Our target was Exonuclease 1 from Eumetazoa, a nuclease involved in DNA repair. Here is its sequence, which may cover just one domain: MGIQGLLPLLKPIQKPVSIAEDFAGQVIGVDAYCWLHKGAYGCAMELVEGKKSFIYVNYILKRVNMLLHFNVKPILVFDGSYLPSKAGQEARRRKTRQENKAKGLAFLRAGNRQQAQECFQKCVDITPEMALEVIKECRKKGVDCIVAPYEADAQLAYLMKAGIAQAIISEDSDLLVYGCQKVLYM

The site spanned a short strand, the loop following it and the neighbouring helices. Against it we had a helical minibinder of 67 residues, which began as: MSELEKLAEELIRLAERSKDKEIADLLLEQFYQSLEMAEKDPDFRKDFEKGAPNQLRNMREILRKKQ

The predicted pose of the binder on its target:
């Protein structure tokens, strides 16, 4: 009922996008979580201060470019939870982030940048805007991106099952249950 | 009409009015791809049904900020 009722509503705006059909080489699904988090870690202070930073974008693009250099087509998969909901758990996480932000600012005013950075790194969170910025830049390079409806691991498993991707880059061991094979990334 | 269908209709209306057409098109494409996959694979459909309402609500909030 629900899914079948949605297809007619969406057909007029559908654009013909087929990641696997447009690629003649090897396709690898990438769990973007680790790359996003590591990239954001390197610019935690800027992000906490509300400054616009492209360091996390460049971090990810460097790895994307490396895969493209080896004639590998990446499909970056983003967890649906990166688009946060209004949950009570969010209120608690916000309080903890505010506390660490306050500590980091105090260290920064005292001239202790190392301790300030450690505090700021504890309050880094991946926002929808950050994920969208990465997606926009990747699409400019012709790199396919998918935002999973729920968990990235289920989305990656589907790509393998459907034959769209031939391997997965992820640090999540749960993908081994789906017969996925981890690929060491760097 | 189901909650999911109502959310999808609202997303479509917001996307049509969005000043950021690149993001609007991207979000609609992402949802459509997920729906197509859910239609083809019963195991993926279980994951889609768990997350799709929240995904649509979050996409709606993104588009509202882009007005």
């Amino acid at each position: 009922m629900g899914i079948q009722g949605l297809l007619p509503l969406l057909k007029p705006i559908q654009k013909p996008v087929s990641i696997a059909e447009d690629f003649a080489g090897q396709v690898i699904g990438v769990d973007a979580y680790c790359w996003l988090h590591k990239g954001a870690y390197g610019c935690a202070m800027e992000l906490v201060e509300g400054k616009k930073s492209f360091i996390y974008v460049n971090y990810i693009l460097k790895r994307v470019n490396m895969l493209l250099h080896f004639n590998v087509k990446p499909i970056l998969v983003f967890d649906g939870s990166y688009l946060p909901s209004k949950a009570g758990q969010e209120a608690r996480r916000r309080k903890t982030r505010q506390e660490n932000k306050a500590k980091g600012l105090a260290f920064l005013r005292a001239g202790n940048r190392q301790q300030a950075q450690e505090c700021f790194q504890k309050c880094v969170d991946i926002t929808p805007e950050m994920a969208l910025e990465v997606i926009k830049e990747c699409r400019k390079k012709g790199v396919d991106c998918i935002v999973a409806p729920y968990e990235a691991d289920a989305q990656l498993a589907y790509l393998m099952k459907a034959g769209i991707a031939q391997a997965i880059i992820s640090e999540d061991s749960d993908l081994l249950v789906y017969g996925c094979q981890k690929v060491l990334y760097m | 009409m189901s909650e999911l269908e109502k959310l999808a209709e609202e997303l479509i209306r917001l996307a049509e009015r969005s000043k950021d057409k690149e993001i609007a098109d991207l979000l609609l494409e992402q949802f459509y791809q997920s729906l197509e996959m859910a239609e083809k694979d019963p195991d993926f459909r279980k994951d889609f049904e768990k997350g799709a309402p929240n995904q649509l609500r979050n996409m709606r909030e993104i588009l509202r900020k882009k007005q």

On the target, the strand ran from Cys145 to Val147 and led into a loop carrying Pro149 and Tyr150. One helix presented Leu132, Ile135, Lys136 and Arg139, and another Tyr158 and Lys161. The binder met this surface mainly with its second and third helices. Every structure and every effect on binding described here came from computation, and none was measured in an experiment.

We began with L26I, in the binder's second helix, where Leu26 rested against the target's Ile135 and Arg139. This variant was a better predicted binder than the starting design and became the current lead. Isoleucine touched the same residues, so the contacts alone did not explain the gain, though its different branching may have fitted that patch more snugly.

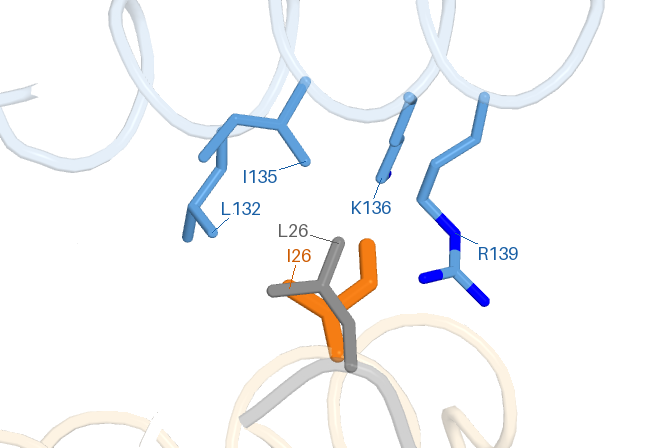
The L26I swap, with the old side chain in gray, the new one in orange, and target residues Leu132, Ile135, Lys136 and Arg139 in blue. Each close-up shows one of several predicted models, with close polar atoms joined by dashes; the discussion ignores those that don't recur across predictions.

In the third helix, D43E lengthened an aspartate that formed a salt bridge with the target's Lys161. The variant ranked about level with the current lead and was not kept. Glutamate only grazed the lysine, which suggested that this particular bridge contributed little.

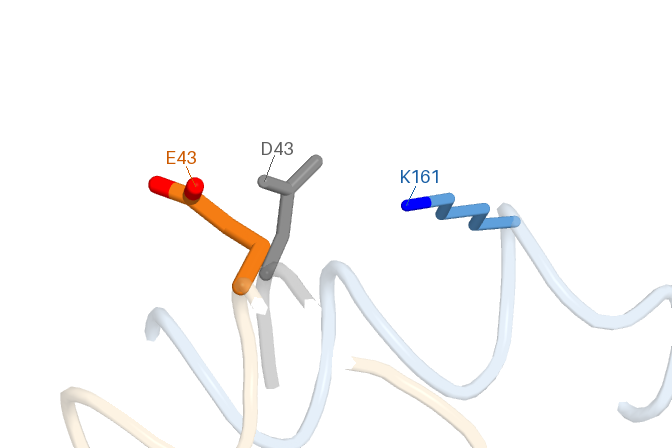
The D43E swap beside the target's Lys161.

Further along that helix came Q55N. The binder's Gln55 hydrogen-bonded to the target backbone at Ala148 and lay against Pro149. The swap ranked worse. Asparagine kept the hydrogen bond but lost the proline contact, and a like-charge approach between the binder's Asp47 and the target's Glu151 also disappeared. Being a methylene shorter, asparagine probably could not both reach the backbone and cover the ring.

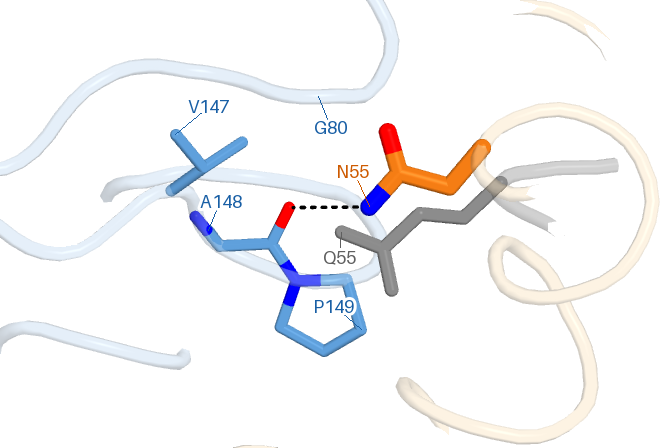
The Q55N swap with target residues Gly80, Val147, Ala148 and Pro149.

G51A added a methyl group to the third helix, where the binder's Gly51 made only glancing contact with the target's Pro149 and Tyr150. It was predicted to destabilize the complex severely, and the binder could no longer be placed reliably. Alanine usually suits a helix better than glycine, so a plausible reading is that the helix passed too close to the target loop to leave room for a side chain.

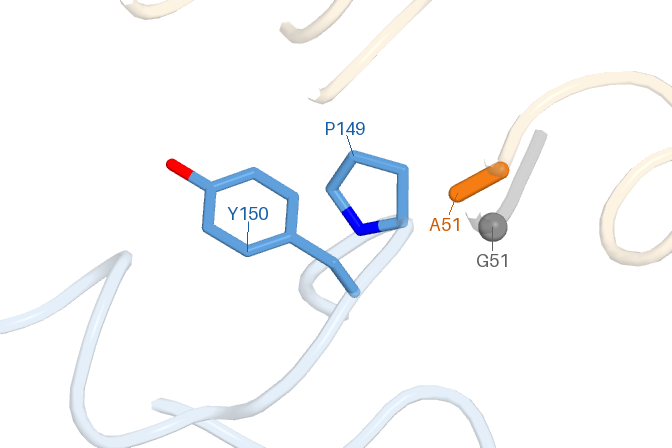
The G51A swap next to the target's Pro149 and Tyr150.

Back on the second helix, E29W put tryptophan in place of a glutamate that was salt-bridged to the target's Arg139. This was a far poorer predicted binder, with no trustworthy model of the complex to inspect. Tryptophan can stack against arginine, but here the lost charge pairing, the added bulk or both presumably outweighed any such benefit.

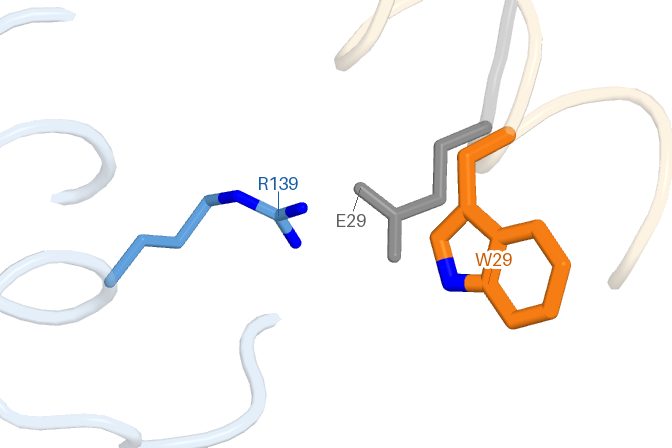
The E29W swap and the target's Arg139.

K40R exchanged one positive side chain for another at the end of the second helix, where Lys40 brushed the target's Tyr158. Predicted binding was essentially unchanged, and the current lead stayed. Arginine found no lasting partner on the target, as one might expect at the fringe of an interface.

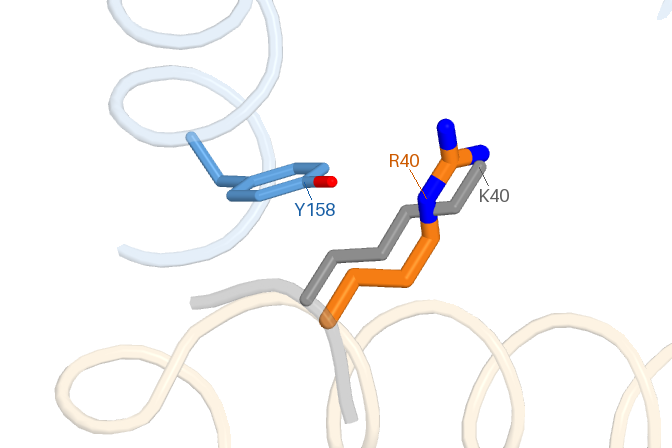
The K40R swap near the target's Tyr158.

Toward the other end of that helix, E22P replaced a glutamate that leaned on the target's Lys136. The variant underperformed badly in silico and yielded no dependable binding geometry. Proline lacks the backbone amide hydrogen and restricts the chain's angles, so it may have distorted the helix as well as removing the glutamate's contact.

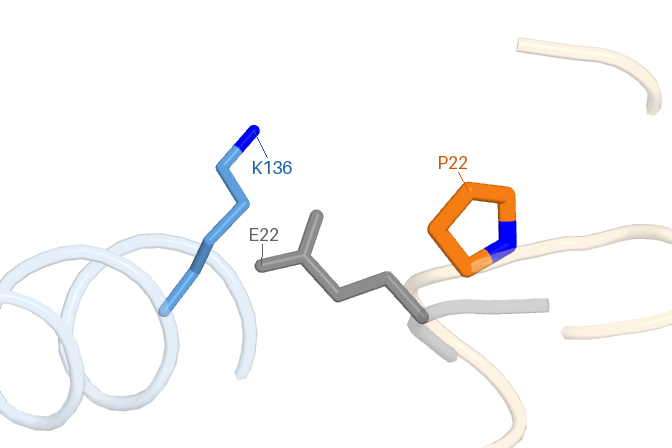
The E22P swap with the target's Lys136.

Next was Q33M, also in the second helix, where Gln33 just reached Cys145 and Ile146 of the target strand. It outperformed the current lead in silico and was carried forward alongside L26I. Methionine settled against Ile146. A flexible, nonpolar side chain was probably a better match for that hydrocarbon surface than a polar amide had been.

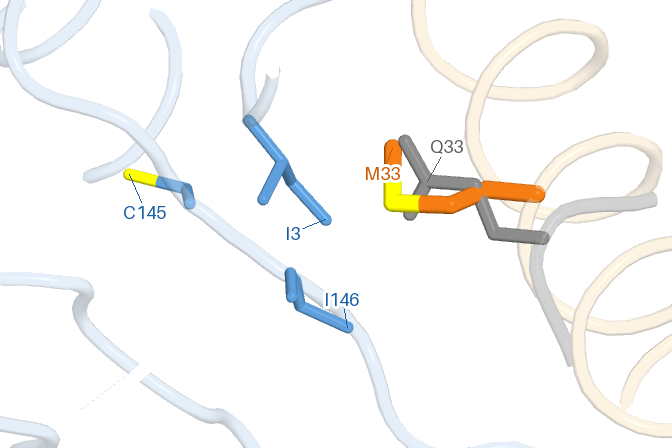
The Q33M swap among target residues Ile3, Cys145 and Ile146.

On this new background D43E came up again, with the binder's Asp43 still bridged to the target's Lys161. Once more the ranking hardly moved, and aspartate was retained. The glutamate again made only marginal contact with the lysine, reinforcing the impression that this pairing was dispensable.

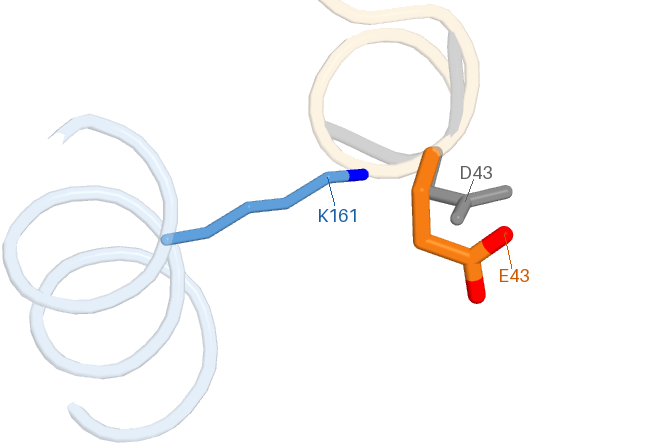
The D43E swap and the target's Lys161, with the old binder superimposed on the new pose.

E22N gave the binder a shorter, neutral amide where Glu22 lay against the target's Lys136. The swap was predicted to diminish binding. Asparagine merely skimmed Lys136 and Arg139, and elsewhere the binder's Asp41 lost its packing against the target's Lys161. Glutamate's reach, and perhaps its negative charge, seemed better suited to this basic patch.

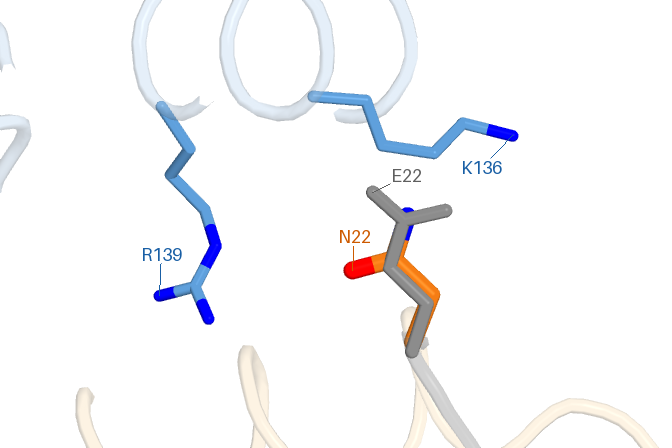
The E22N swap with the target's Lys136 and Arg139.

E22A cut the same glutamate, the neighbour of the target's Lys136, back to a methyl group. It too ranked worse, and alanine held no consistent contact with the target. Because alanine is comfortable in a helix, this pointed to a contribution from the glutamate side chain itself, with proline's larger penalty probably reflecting an extra cost to the backbone.

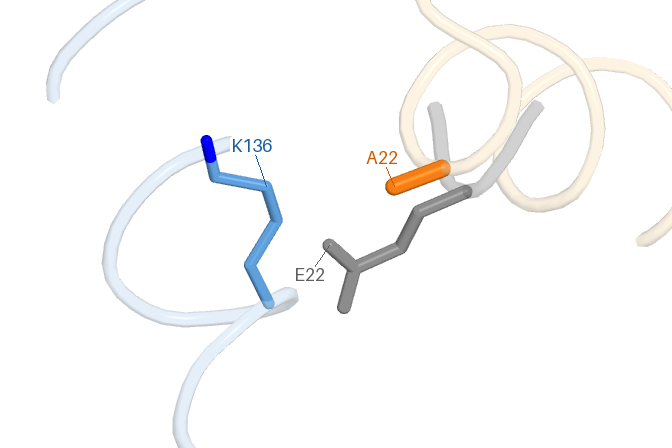
The E22A swap beside the target's Lys136.

F44Y added a hydroxyl to a third-helix ring nestled among the target's Pro149, Gln155 and Tyr158. The variant was neither a better nor a poorer predicted binder, so phenylalanine stayed. Tyrosine preserved those contacts and gained a hydrogen bond to Gln155. A polar group must give up water to make such a bond, and the two effects may have cancelled.

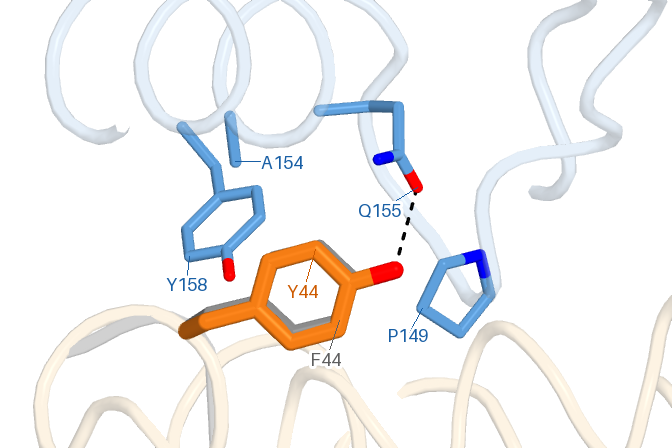
The F44Y swap among target residues Pro149, Ala154, Gln155 and Tyr158.

One turn along, F48A removed the ring of the binder's Phe48, which sat against the target's Pro149. This variant underperformed the current lead in silico. Alanine still touched the proline, but the binder's Asp41 lost its packing and Asp43 its salt bridge with the target's Lys161, while the binder's Asp47 drew away from the target's Glu151. The large ring may have helped hold this part of the binder in position.

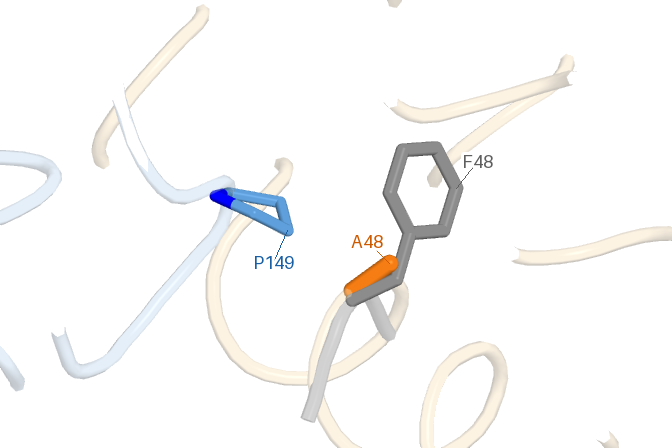
The F48A swap and the target's Pro149.

N58Y introduced an aromatic side chain in the third helix, where Asn58 had no persistent contact with the target. It was predicted to boost binding, and it joined L26I and Q33M in the current lead. Tyrosine lay against the target's Leu83 and Pro128 and hydrogen-bonded to Glu90 and the backbone of Pro84. The binder's Asn54 also gained hydrogen bonds to the target backbone at Leu83 and Pro84, and its Phe44 picked up the target's Ala154. The likely benefit was a broader interface, with tyrosine spanning a gap that asparagine could not.

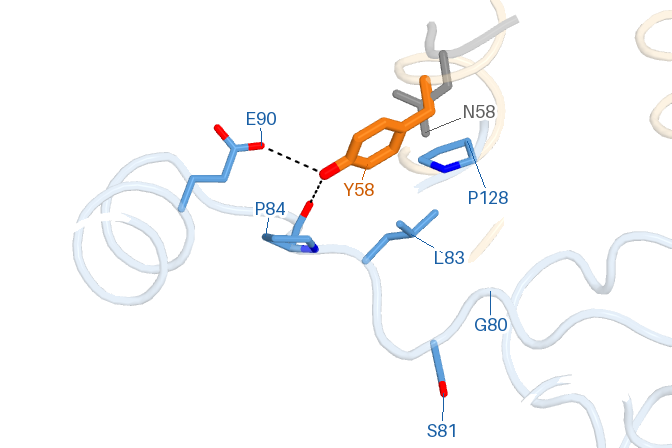
The N58Y swap with target residues including Leu83, Pro84, Glu90 and Pro128.

Q55I returned to the binder's Gln55, which by now hydrogen-bonded to the target backbone at Val147 and Ala148 while covering Pro149. The variant ranked far worse, and no convincing arrangement of the complex emerged. Isoleucine's side chain cannot make those bonds, and it branches close to the helix. Taken with the asparagine result, this suggested that the position needed both an amide and the length to deliver it.

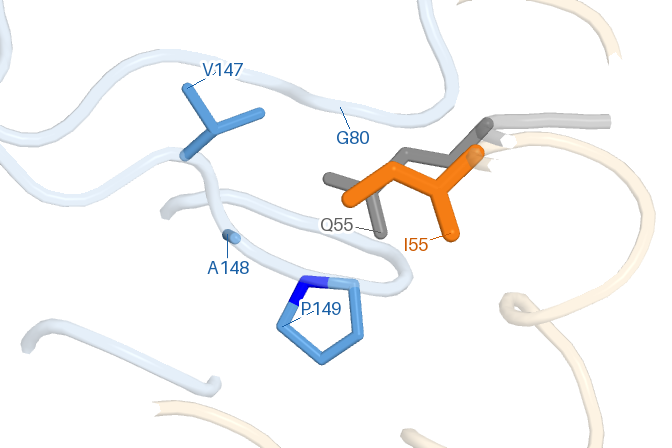
The Q55I swap with target residues Gly80, Val147, Ala148 and Pro149.

F48I put a branched aliphatic side chain where the binder's Phe48 met the target's Pro149. It was predicted to diminish binding sharply, leaving the binder's placement uncertain. Since the smaller alanine had cost less on the earlier lead, lost volume could hardly be the whole story. Isoleucine's shape may have crowded a space that suited a flat ring.

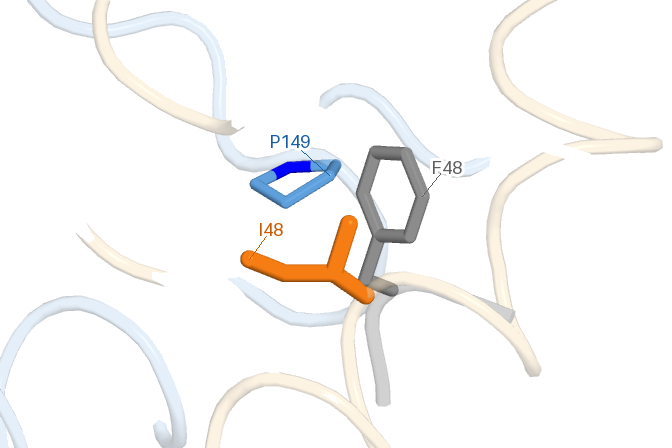
The F48I swap beside the target's Pro149.

Near the binder's C-terminus, K65M removed the charge from a lysine that was salt-bridged to the target's Glu129. The variant ranked about the same and was not adopted. Methionine made only faint contact with the glutamate, so the bridge, probably exposed to water at the rim, seemed to have added little.

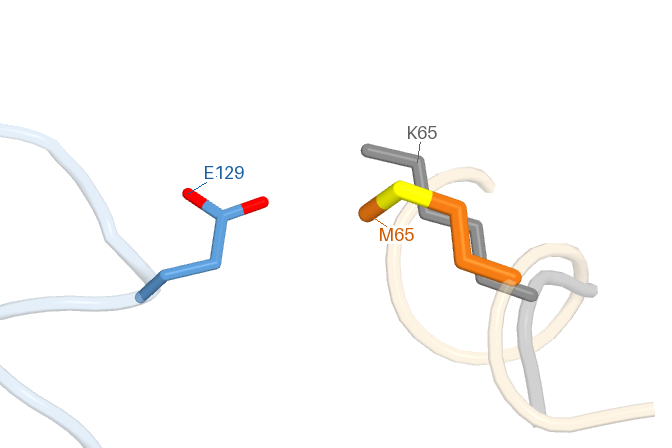
The K65M swap and the target's Glu129.

The best design overall therefore carried L26I/Q33M/N58Y. It was a far better predicted binder than the starting design, and its interface was modelled with confidence. Its sequence was: MSELEKLAEELIRLAERSKDKEIADILLEQFYMSLEMAEKDPDFRKDFEKGAPNQLRYMREILRKKQ

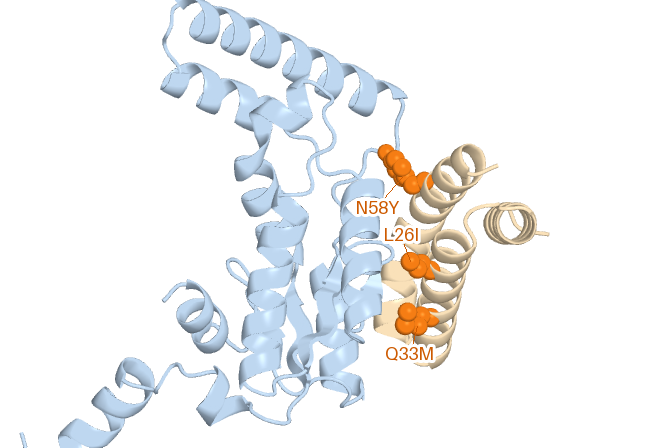
The whole final complex, with the target in pale blue, the binder in pale orange and the L26I/Q33M/N58Y side chains as orange spheres.

So what did this target want from a binder? At the centre, the predictions favored glutamine at binder position 55 to reach the target backbone, glycine at 51, phenylalanine at 48 against the target's Pro149, and either phenylalanine or tyrosine at 44. The binder's Gln30 also hydrogen-bonded to the target strand, though no swap tested it. Around that centre, they favored isoleucine at 26 against the target's Ile135, methionine at 33 against its Ile146, and tyrosine at 58 to reach its Leu83, Pro84, Glu90 and Pro128. Glutamates at binder positions 22 and 29 suited the target's basic Lys136 and Arg139, while positions 40, 43 and 65 tolerated the swaps tried.

The changes to avoid, by these predictions, were adding even a methyl at binder position 51, shortening Gln55 or making it nonpolar, trading the ring at 48 for a small or branched side chain, putting tryptophan at 29, and giving up Glu22, above all for proline.